A leucine flanked by a glutamate and an aspartate marked the binding site, an acidic loop on a NUDIX hydrolase from Actinomycetota. The binder was a nanobody. All structures and effects were computational predictions, unconfirmed by experiment.

Target sequence, possibly one domain of the enzyme: MRSPTDGWTTCGLGHRHWGLVGAAGLLVHRPGTNGVEVLLQHRVAWSHHGDTWGTPGGALHRHESAADGALREAGEELGLRAADLVLGVESVDDHGGWSYTTVLATPTGPLEAADLELDAESTGVAWVTLAAPGVPLHPGFERSLRTLRPLLGA

Starting nanobody: QVQLVESGGGLVQTGGSLRLSCAASGRTDSIRVMGWFRQAPGKEREFVSSIYLRSGKAFYANSVKGRFTISRDNAKNTVYLQMNSLKAEDTAVYYCAAAERGNGRLYLEEIYDYWGQGTQVTVSS

A model of the two together, with the target as the first chain:
Amino acid sequence: MRSPTDGWTTCGLGHRHWGLVGAAGLLVHRPGTNGVEVLLQHRVAWSHHGDTWGTPGGALHRHESAADGALREAGEELGLRAADLVLGVESVDDHGGWSYTTVLATPTGPLEAADLELDAESTGVAWVTLAAPGVPLHPGFERSLRTLRPLLGA
Amino acid sequence: QVQLVESGGGLVQTGGSLRLSCAASGRTDSIRVMGWFRQAPGKEREFVSSIYLRSGKAFYANSVKGRFTISRDNAKNTVYLQMNSLKAEDTAVYYCAAAERGNGRLYLEEIYDYWGQGTQVTVSS
Repeated sequence: MRSPTDGWTTCGLGHRHWGLVGAAGLLVHRPGTNGVEVLLQHRVAWSHHGDTWGTPGGALHRHESAADGALREAGEELGLRAADLVLGVESVDDHGGWSYTTVLATPTGPLEAADLELDAESTGVAWVTLAAPGVPLHPGFERSLRTLRPLLGA
Repeated sequence: QVQLVESGGGLVQTGGSLRLSCAASGRTDSIRVMGWFRQAPGKEREFVSSIYLRSGKAFYANSVKGRFTISRDNAKNTVYLQMNSLKAEDTAVYYCAAAERGNGRLYLEEIYDYWGQGTQVTVSS
């Protein structure tokens, strides 16, 4: 759903970002046999950076916290509910005048990718082993891993 | 191993209503999504509506939003399509479809594993 704060913003570094007030995404993680696993969604080929895997997320509404925005977007895109998750720390990527917040979360119980009810912009969802993703990652998510890996213990 | 049987089609005047049913039988415990497609004479089959059986979350083609409602009765392994405010362009054969592994892109025919034989809906002026 589009909101009044959907749109492109130019940050203090001259780069364009989605969301007039900022954006947030949800990084759900769990321990796995071969290391930390994260829940990623596949974007359709015609979308911005299509055919890559990244976190659900999007533009924040005016007066919306990063946690509320990340949960809202994950609910809309992947069918995740707040009751399925325990929210953790936030990682803020501040660009001067615009910021992207990654909200970390863990499942409250078993959470299988095949059971999620996806929206139209997602063509797939999977638990991905962070040490060996095996899929092309969204460039923004991939760059953020330098900051995110220590927070995940990976 | 899943059979789908549509019913409820027929002739109705513009502005009228019909309710279609689709009963699933066989190995239905693995079905996650059911939906409706339609094919008018000389046209490609097109998406109408679908529903996730577990949650009841539903999707509609733009041409039917506000007029059609999909619902399910999991105890009977049946979905329904309530069609209101019918128009001549709704005339088509309506097909029920079901998928075992539907989680996104539910408007695409290749997602669906099983198909019914279809039921004719004719809307006259």

Numbering ran sequentially along each chain, without an antibody scheme. Initially, the nanobody's Arg32 (CDR1) hydrogen-bonded to the target's Ala114 backbone and formed a salt bridge with Asp115. In CDR2, Tyr52 and Ser55 engaged target Glu117, and Tyr52 also bonded to the Leu118 backbone. In CDR3, Asn103 lay against target Leu118 and Arg105 against Thr123. Each candidate carried nanobody swaps and was compared with the template, the best design so far.

## Candidate 1

Y52W/N103S/Y107D ranked worse, and no reliable binding pose emerged. Trp52 lacked the tyrosine hydroxyl, Ser103 offered less surface to target Leu118, and Asp107 brought negative charge from CDR3 toward an acidic loop. Any of these could have contributed.

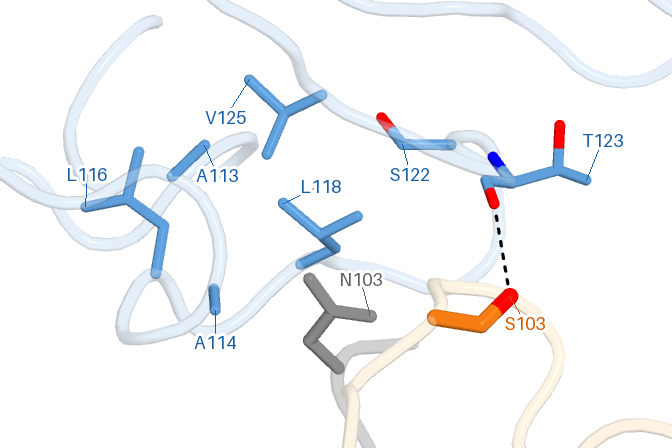
N103S near target Leu116 and Leu118, with the old side chain gray, the new one orange and target residues blue. Here and below, any dashes link polar atoms that lie close in one sampled model; the text follows the consensus of the predictions, so the two can differ.

## Candidate 2

The predicted effect of K57Y/G104A/R105Q was negative, leaving the nanobody's placement uncertain. Lys57 (CDR2) had grazed target Glu76 and Glu117, Gly104 (CDR3) had brushed Leu118 and Ser122, and Arg105 had rested on Thr123. Removing two positive charges plausibly suited the acidic site poorly.

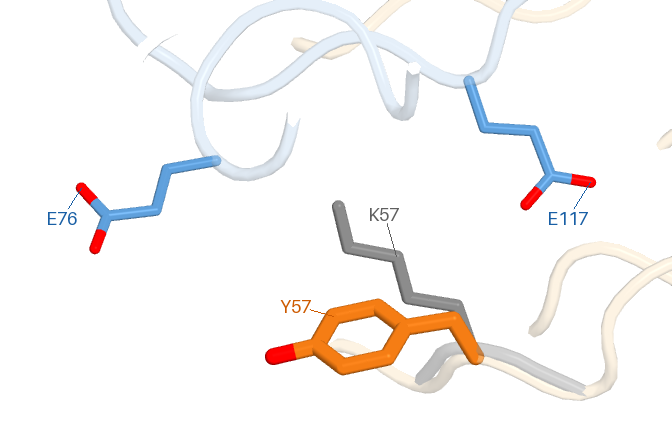
K57Y overlaid on the template's pose, beside target Glu76 and Glu117.

## Candidate 3

Y52L/N103L/G104R ranked worse and could not be placed reliably. Leucine's side chain could not replace Tyr52's hydrogen bond to target Leu118. Leu103 removed a polar amide nearby, and Arg104 added bulk where there had been no side chain.

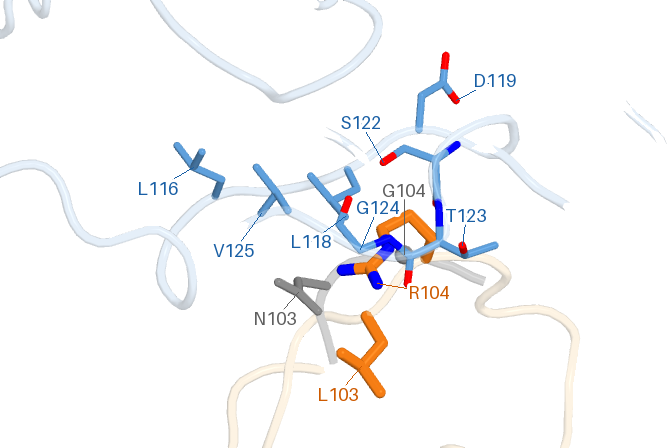
N103L and G104R overlaid on the template's pose, near target Leu118 and Ser122.

## Candidate 4

For Y52D/R54T/G104F, the predicted effect was negative, with no dependable pose. Asp52 put an acid where a ring had met target Glu117, Thr54 removed a CDR2 charge near Asp115, and Phe104 may have crowded the loop.

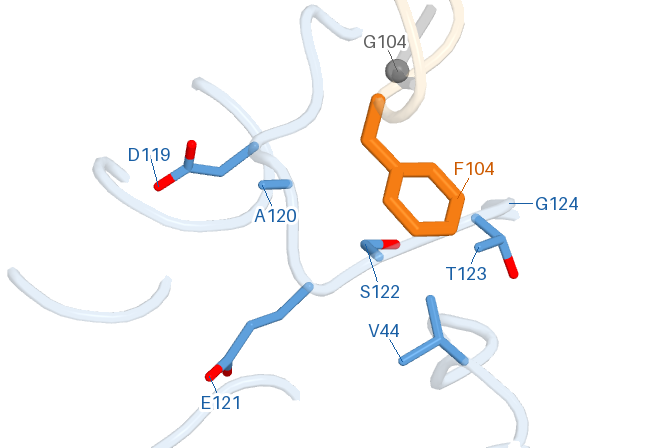
G104F overlaid on the template's pose, near target Asp119 through Gly124.

## Candidate 5

R54G ranked about the same, and the template was kept. Arg54 had only skimmed target Asp115 and Glu117, and glycine still grazed the latter, so the side chain appeared dispensable. Elsewhere, Tyr52 gained packing against target Leu118, while Phe59 and the Arg105 backbone engaged Ala120, without net benefit.

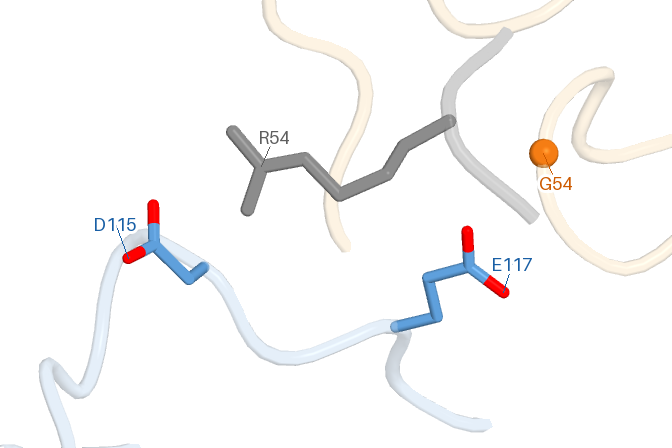
R54G beside target Asp115 and Glu117.

## Candidate 6

Y52K ranked worse, with no credible pose. Although lysine complemented the site's charge, this single swap suggested that charge could not replace Tyr52's flat ring against target Glu117 and its bond to the Leu118 backbone.

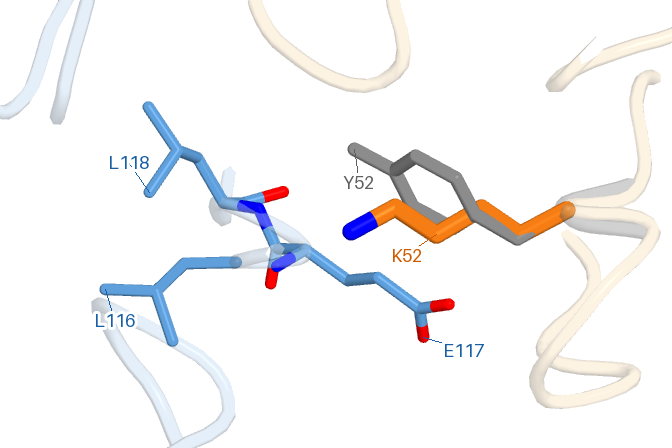
Y52K overlaid on the template's pose, beside target Leu116, Glu117 and Leu118.

## Candidate 7

R54H/N103Q ranked better and became the template. His54 remained peripheral, just reaching target Glu117. Whereas Asn103 had only lain against target Leu118, Gln103 also packed against Ala114 and hydrogen-bonded to the backbones of Ala113, Ala114 and Leu116. Its extra methylene probably let the amide reach them, though neither swap was tested alone.

Elsewhere, Phe59 gained packing against target Ala120, and Arg105 formed backbone-to-backbone bonds with Ala120 and Ser122. Arg32 lost its salt bridge to target Asp115.

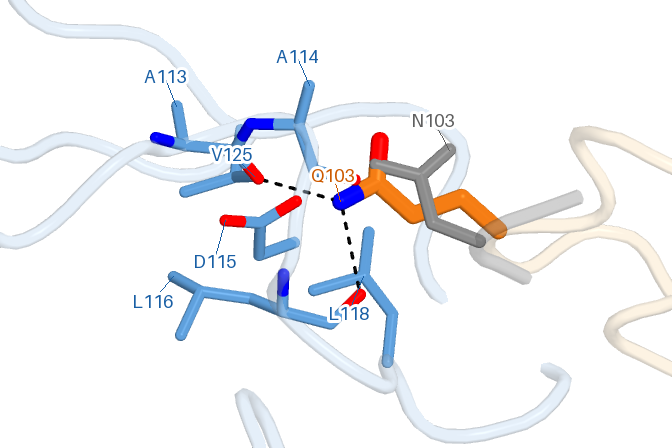
N103Q among target Ala113, Ala114, Leu116 and Leu118.

## Candidate 8

F59N had a positive predicted effect and was carried forward. Phe59, in CDR2, had rested against target Asp119 and Ala120. Asparagine kept both contacts and added a hydrogen bond to the Ala120 backbone, which likely explained the gain.

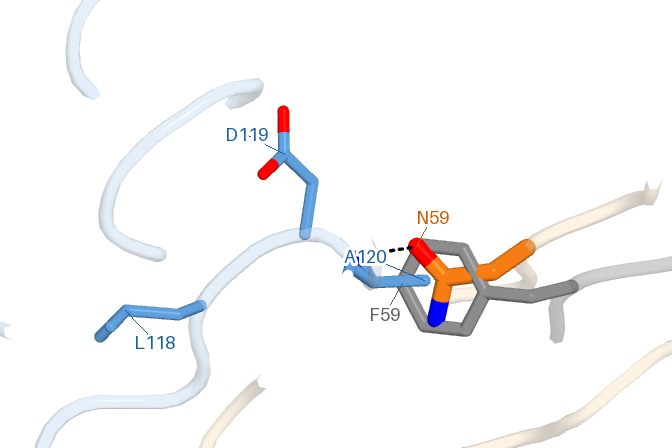
F59N beside target Asp119 and Ala120.

## Candidate 9

K57R/N59F/Y107L ranked better and replaced the template. Lys57 had by then bonded to the target's Glu76 backbone. Arg57 kept that bond and added another to the Glu117 backbone and a salt bridge with Asp119, consistent with a guanidinium group serving several acceptors at once. Leu107, like the tyrosine, lay against target Ala120 and Glu121.

Restoring Phe59 gave up the asparagine's hydrogen bond, and Arg32 lost a bond it had acquired to the target's Leu116 backbone. The gain therefore belonged to the combination, and each swap's share was unknown.

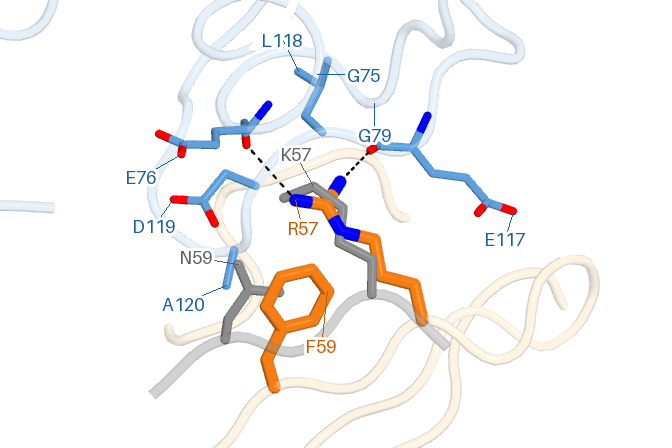
K57R and N59F near target Glu76, Glu117, Asp119 and Ala120.

## Candidate 10

F59I/L106M/L107Y ranked far worse and yielded no trustworthy pose. All three original residues had contacted target Ala120, with Leu106 (CDR3) also pairing with its backbone. Earlier templates had accommodated Tyr107, so reshaping several side chains around this small residue may have been the difficulty.

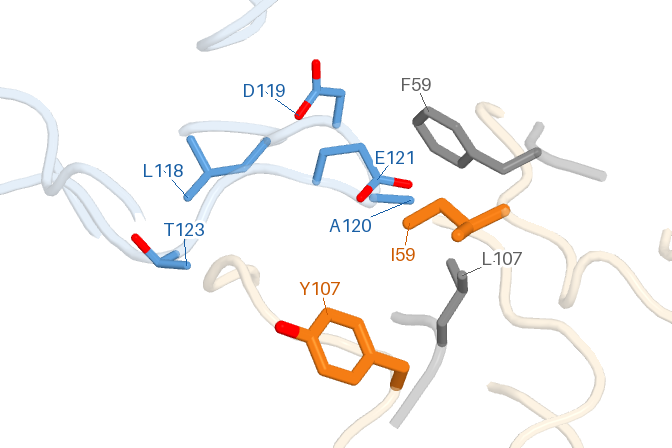
F59I and L107Y around target Asp119, Ala120 and Glu121.

## Candidate 11

The predicted effect of R32G/S55Y/R57N was strongly negative, and the pose became unreliable. The swaps removed Arg32's reach to target Ala114, replaced the small hydroxyl partner of Glu117 with a bulky ring, and eliminated the charge that paired with Asp119. These costs could not be separated.

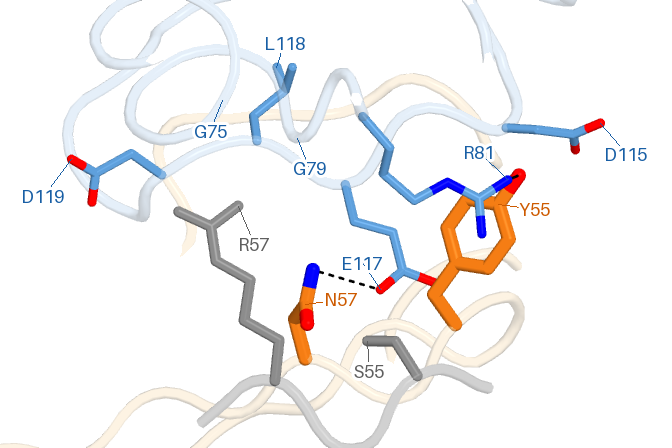
R57N and S55Y near target Glu117 and Asp119.

## Candidate 12

H54M/F59W ranked worse. Met54 grazed target Glu117 as histidine had, and Trp59 kept the contacts with Asp119 and Ala120. However, Leu107 lost its packing against target Ala120 and Glu121, perhaps because the larger indole shifted the fit.

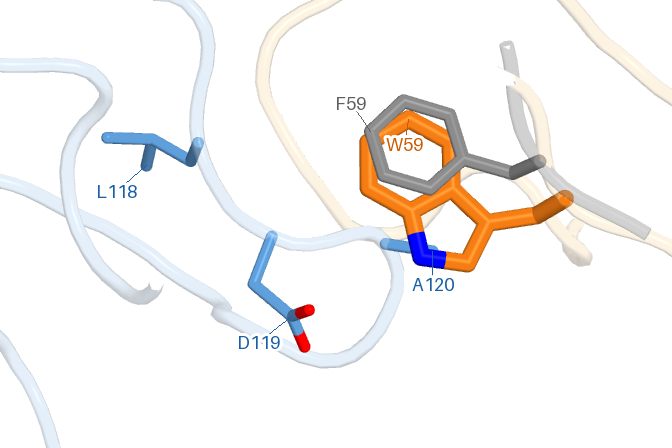
F59W beside target Leu118, Asp119 and Ala120.

## Candidate 13

L107R alone ranked far worse, with no convincing placement. Leucine had covered target Ala120 and Glu121. Arginine might have been expected to pair with the glutamate, but the position apparently favored uncharged packing, which both leucine and tyrosine had supplied.

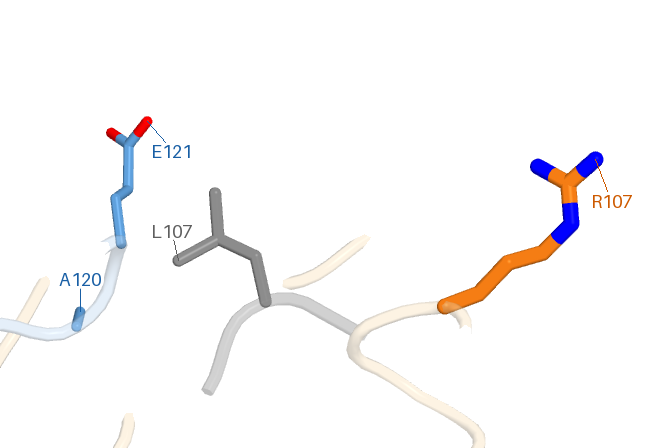
L107R overlaid on the template's pose, beside target Ala120 and Glu121.

## Candidate 14

Y52F/Q103Y/G104Y had a large negative predicted effect and left the pose unresolved. Phe52 lacked the hydroxyl for bonding to target Leu118. Tyr103 removed the amide that had met three target backbone positions, and Tyr104 put a ring where glycine had skirted target Leu118, Asp119, Ala120 and Ser122.

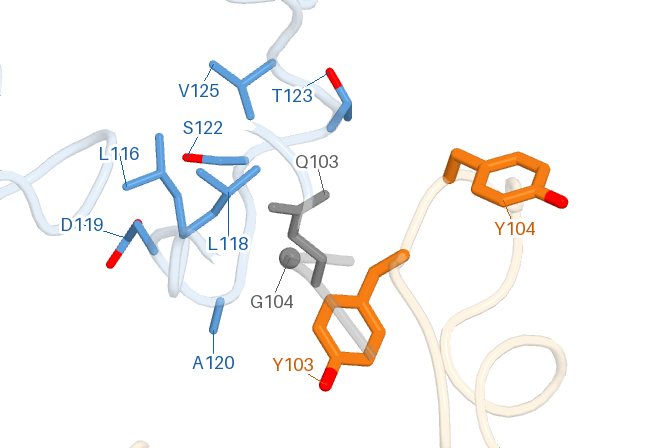
Q103Y and G104Y overlaid on the template's pose, near target Leu116, Leu118 and Ser122.

## Candidate 15

Y52E ranked far worse and had no reliable pose. It removed the ring that lay against target Glu117 and Leu118 and placed an acid beside an acid. Since lysine had also ranked worse, losing the tyrosine probably mattered beyond any charge repulsion.

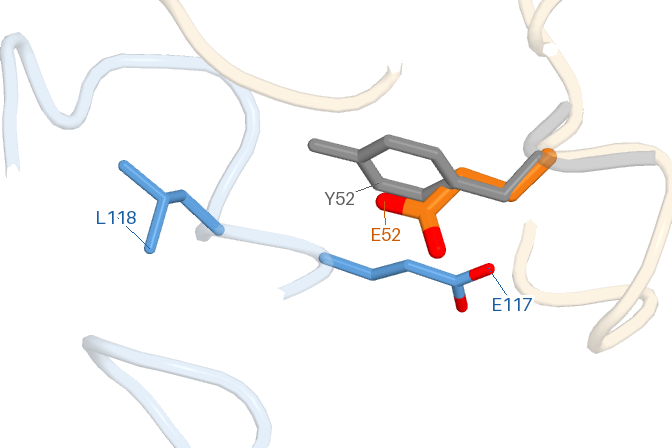
Y52E overlaid on the template's pose, beside target Glu117 and Leu118.

## Candidate 16

For H54R/G104S/L107E, the predicted effect was strongly negative, and placement was uncertain. Arg54, near target Glu117, had been tolerated in the starting design. Likelier causes were Ser104, which added a side chain close to the target loop, and Glu107, which set a negative charge beside target Glu121.

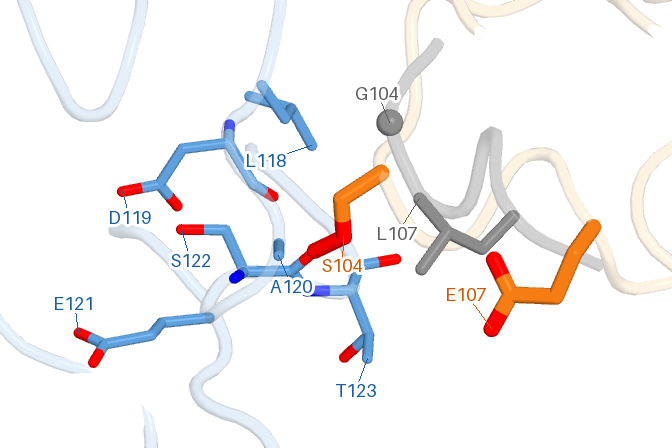
G104S and L107E near target Ala120, Glu121 and Ser122.

## Final design and target preferences

Candidate 9 was the best design overall, differing from the start by R54H/K57R/N103Q/Y107L. It ranked far better than the starting nanobody, although its predicted interface was only moderately confident.

Final sequence: QVQLVESGGGLVQTGGSLRLSCAASGRTDSIRVMGWFRQAPGKEREFVSSIYLHSGRAFYANSVKGRFTISRDNAKNTVYLQMNSLKAEDTAVYYCAAAERGQGRLLLEEIYDYWGQGTQVTVSS

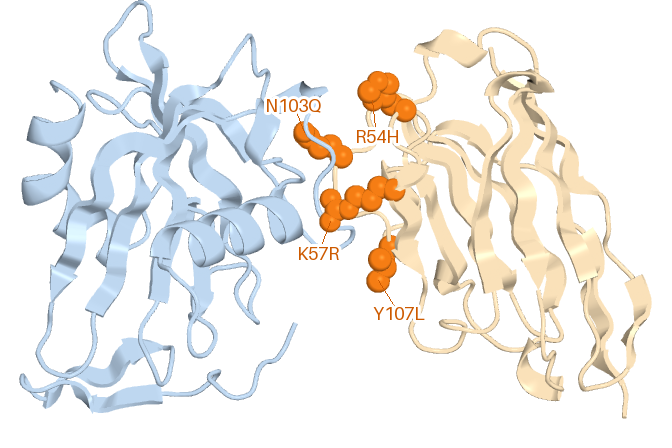
The final complex, with the target pale blue, the nanobody pale orange and side chains that differ from the start as orange spheres.

The predictions favored a binder that hydrogen-bonded to the exposed target backbone from Ala113 to Ser122. On the nanobody, Arg32, Tyr52 and Gln103 supplied side-chain donors, while Arg105 and Leu106 paired through their own backbones. Small, polar Ser55 met target Glu117, and Arg57 joined backbone bonding with a salt bridge to Asp119. Around target Ala120, uncharged packing was favored, from Leu106, Leu107 and either phenylalanine or asparagine at position 59. Position 54 appeared comparatively permissive.

The clearest changes to avoid were replacing Tyr52 with a charged residue and putting arginine at position 107. Every candidate that replaced Gly104 or put an acid at 107 also ranked worse, though always alongside other swaps. Despite the site's acidity, the predictions favored positive charge only at suitable positions, and not in place of the side chains that packed against the loop.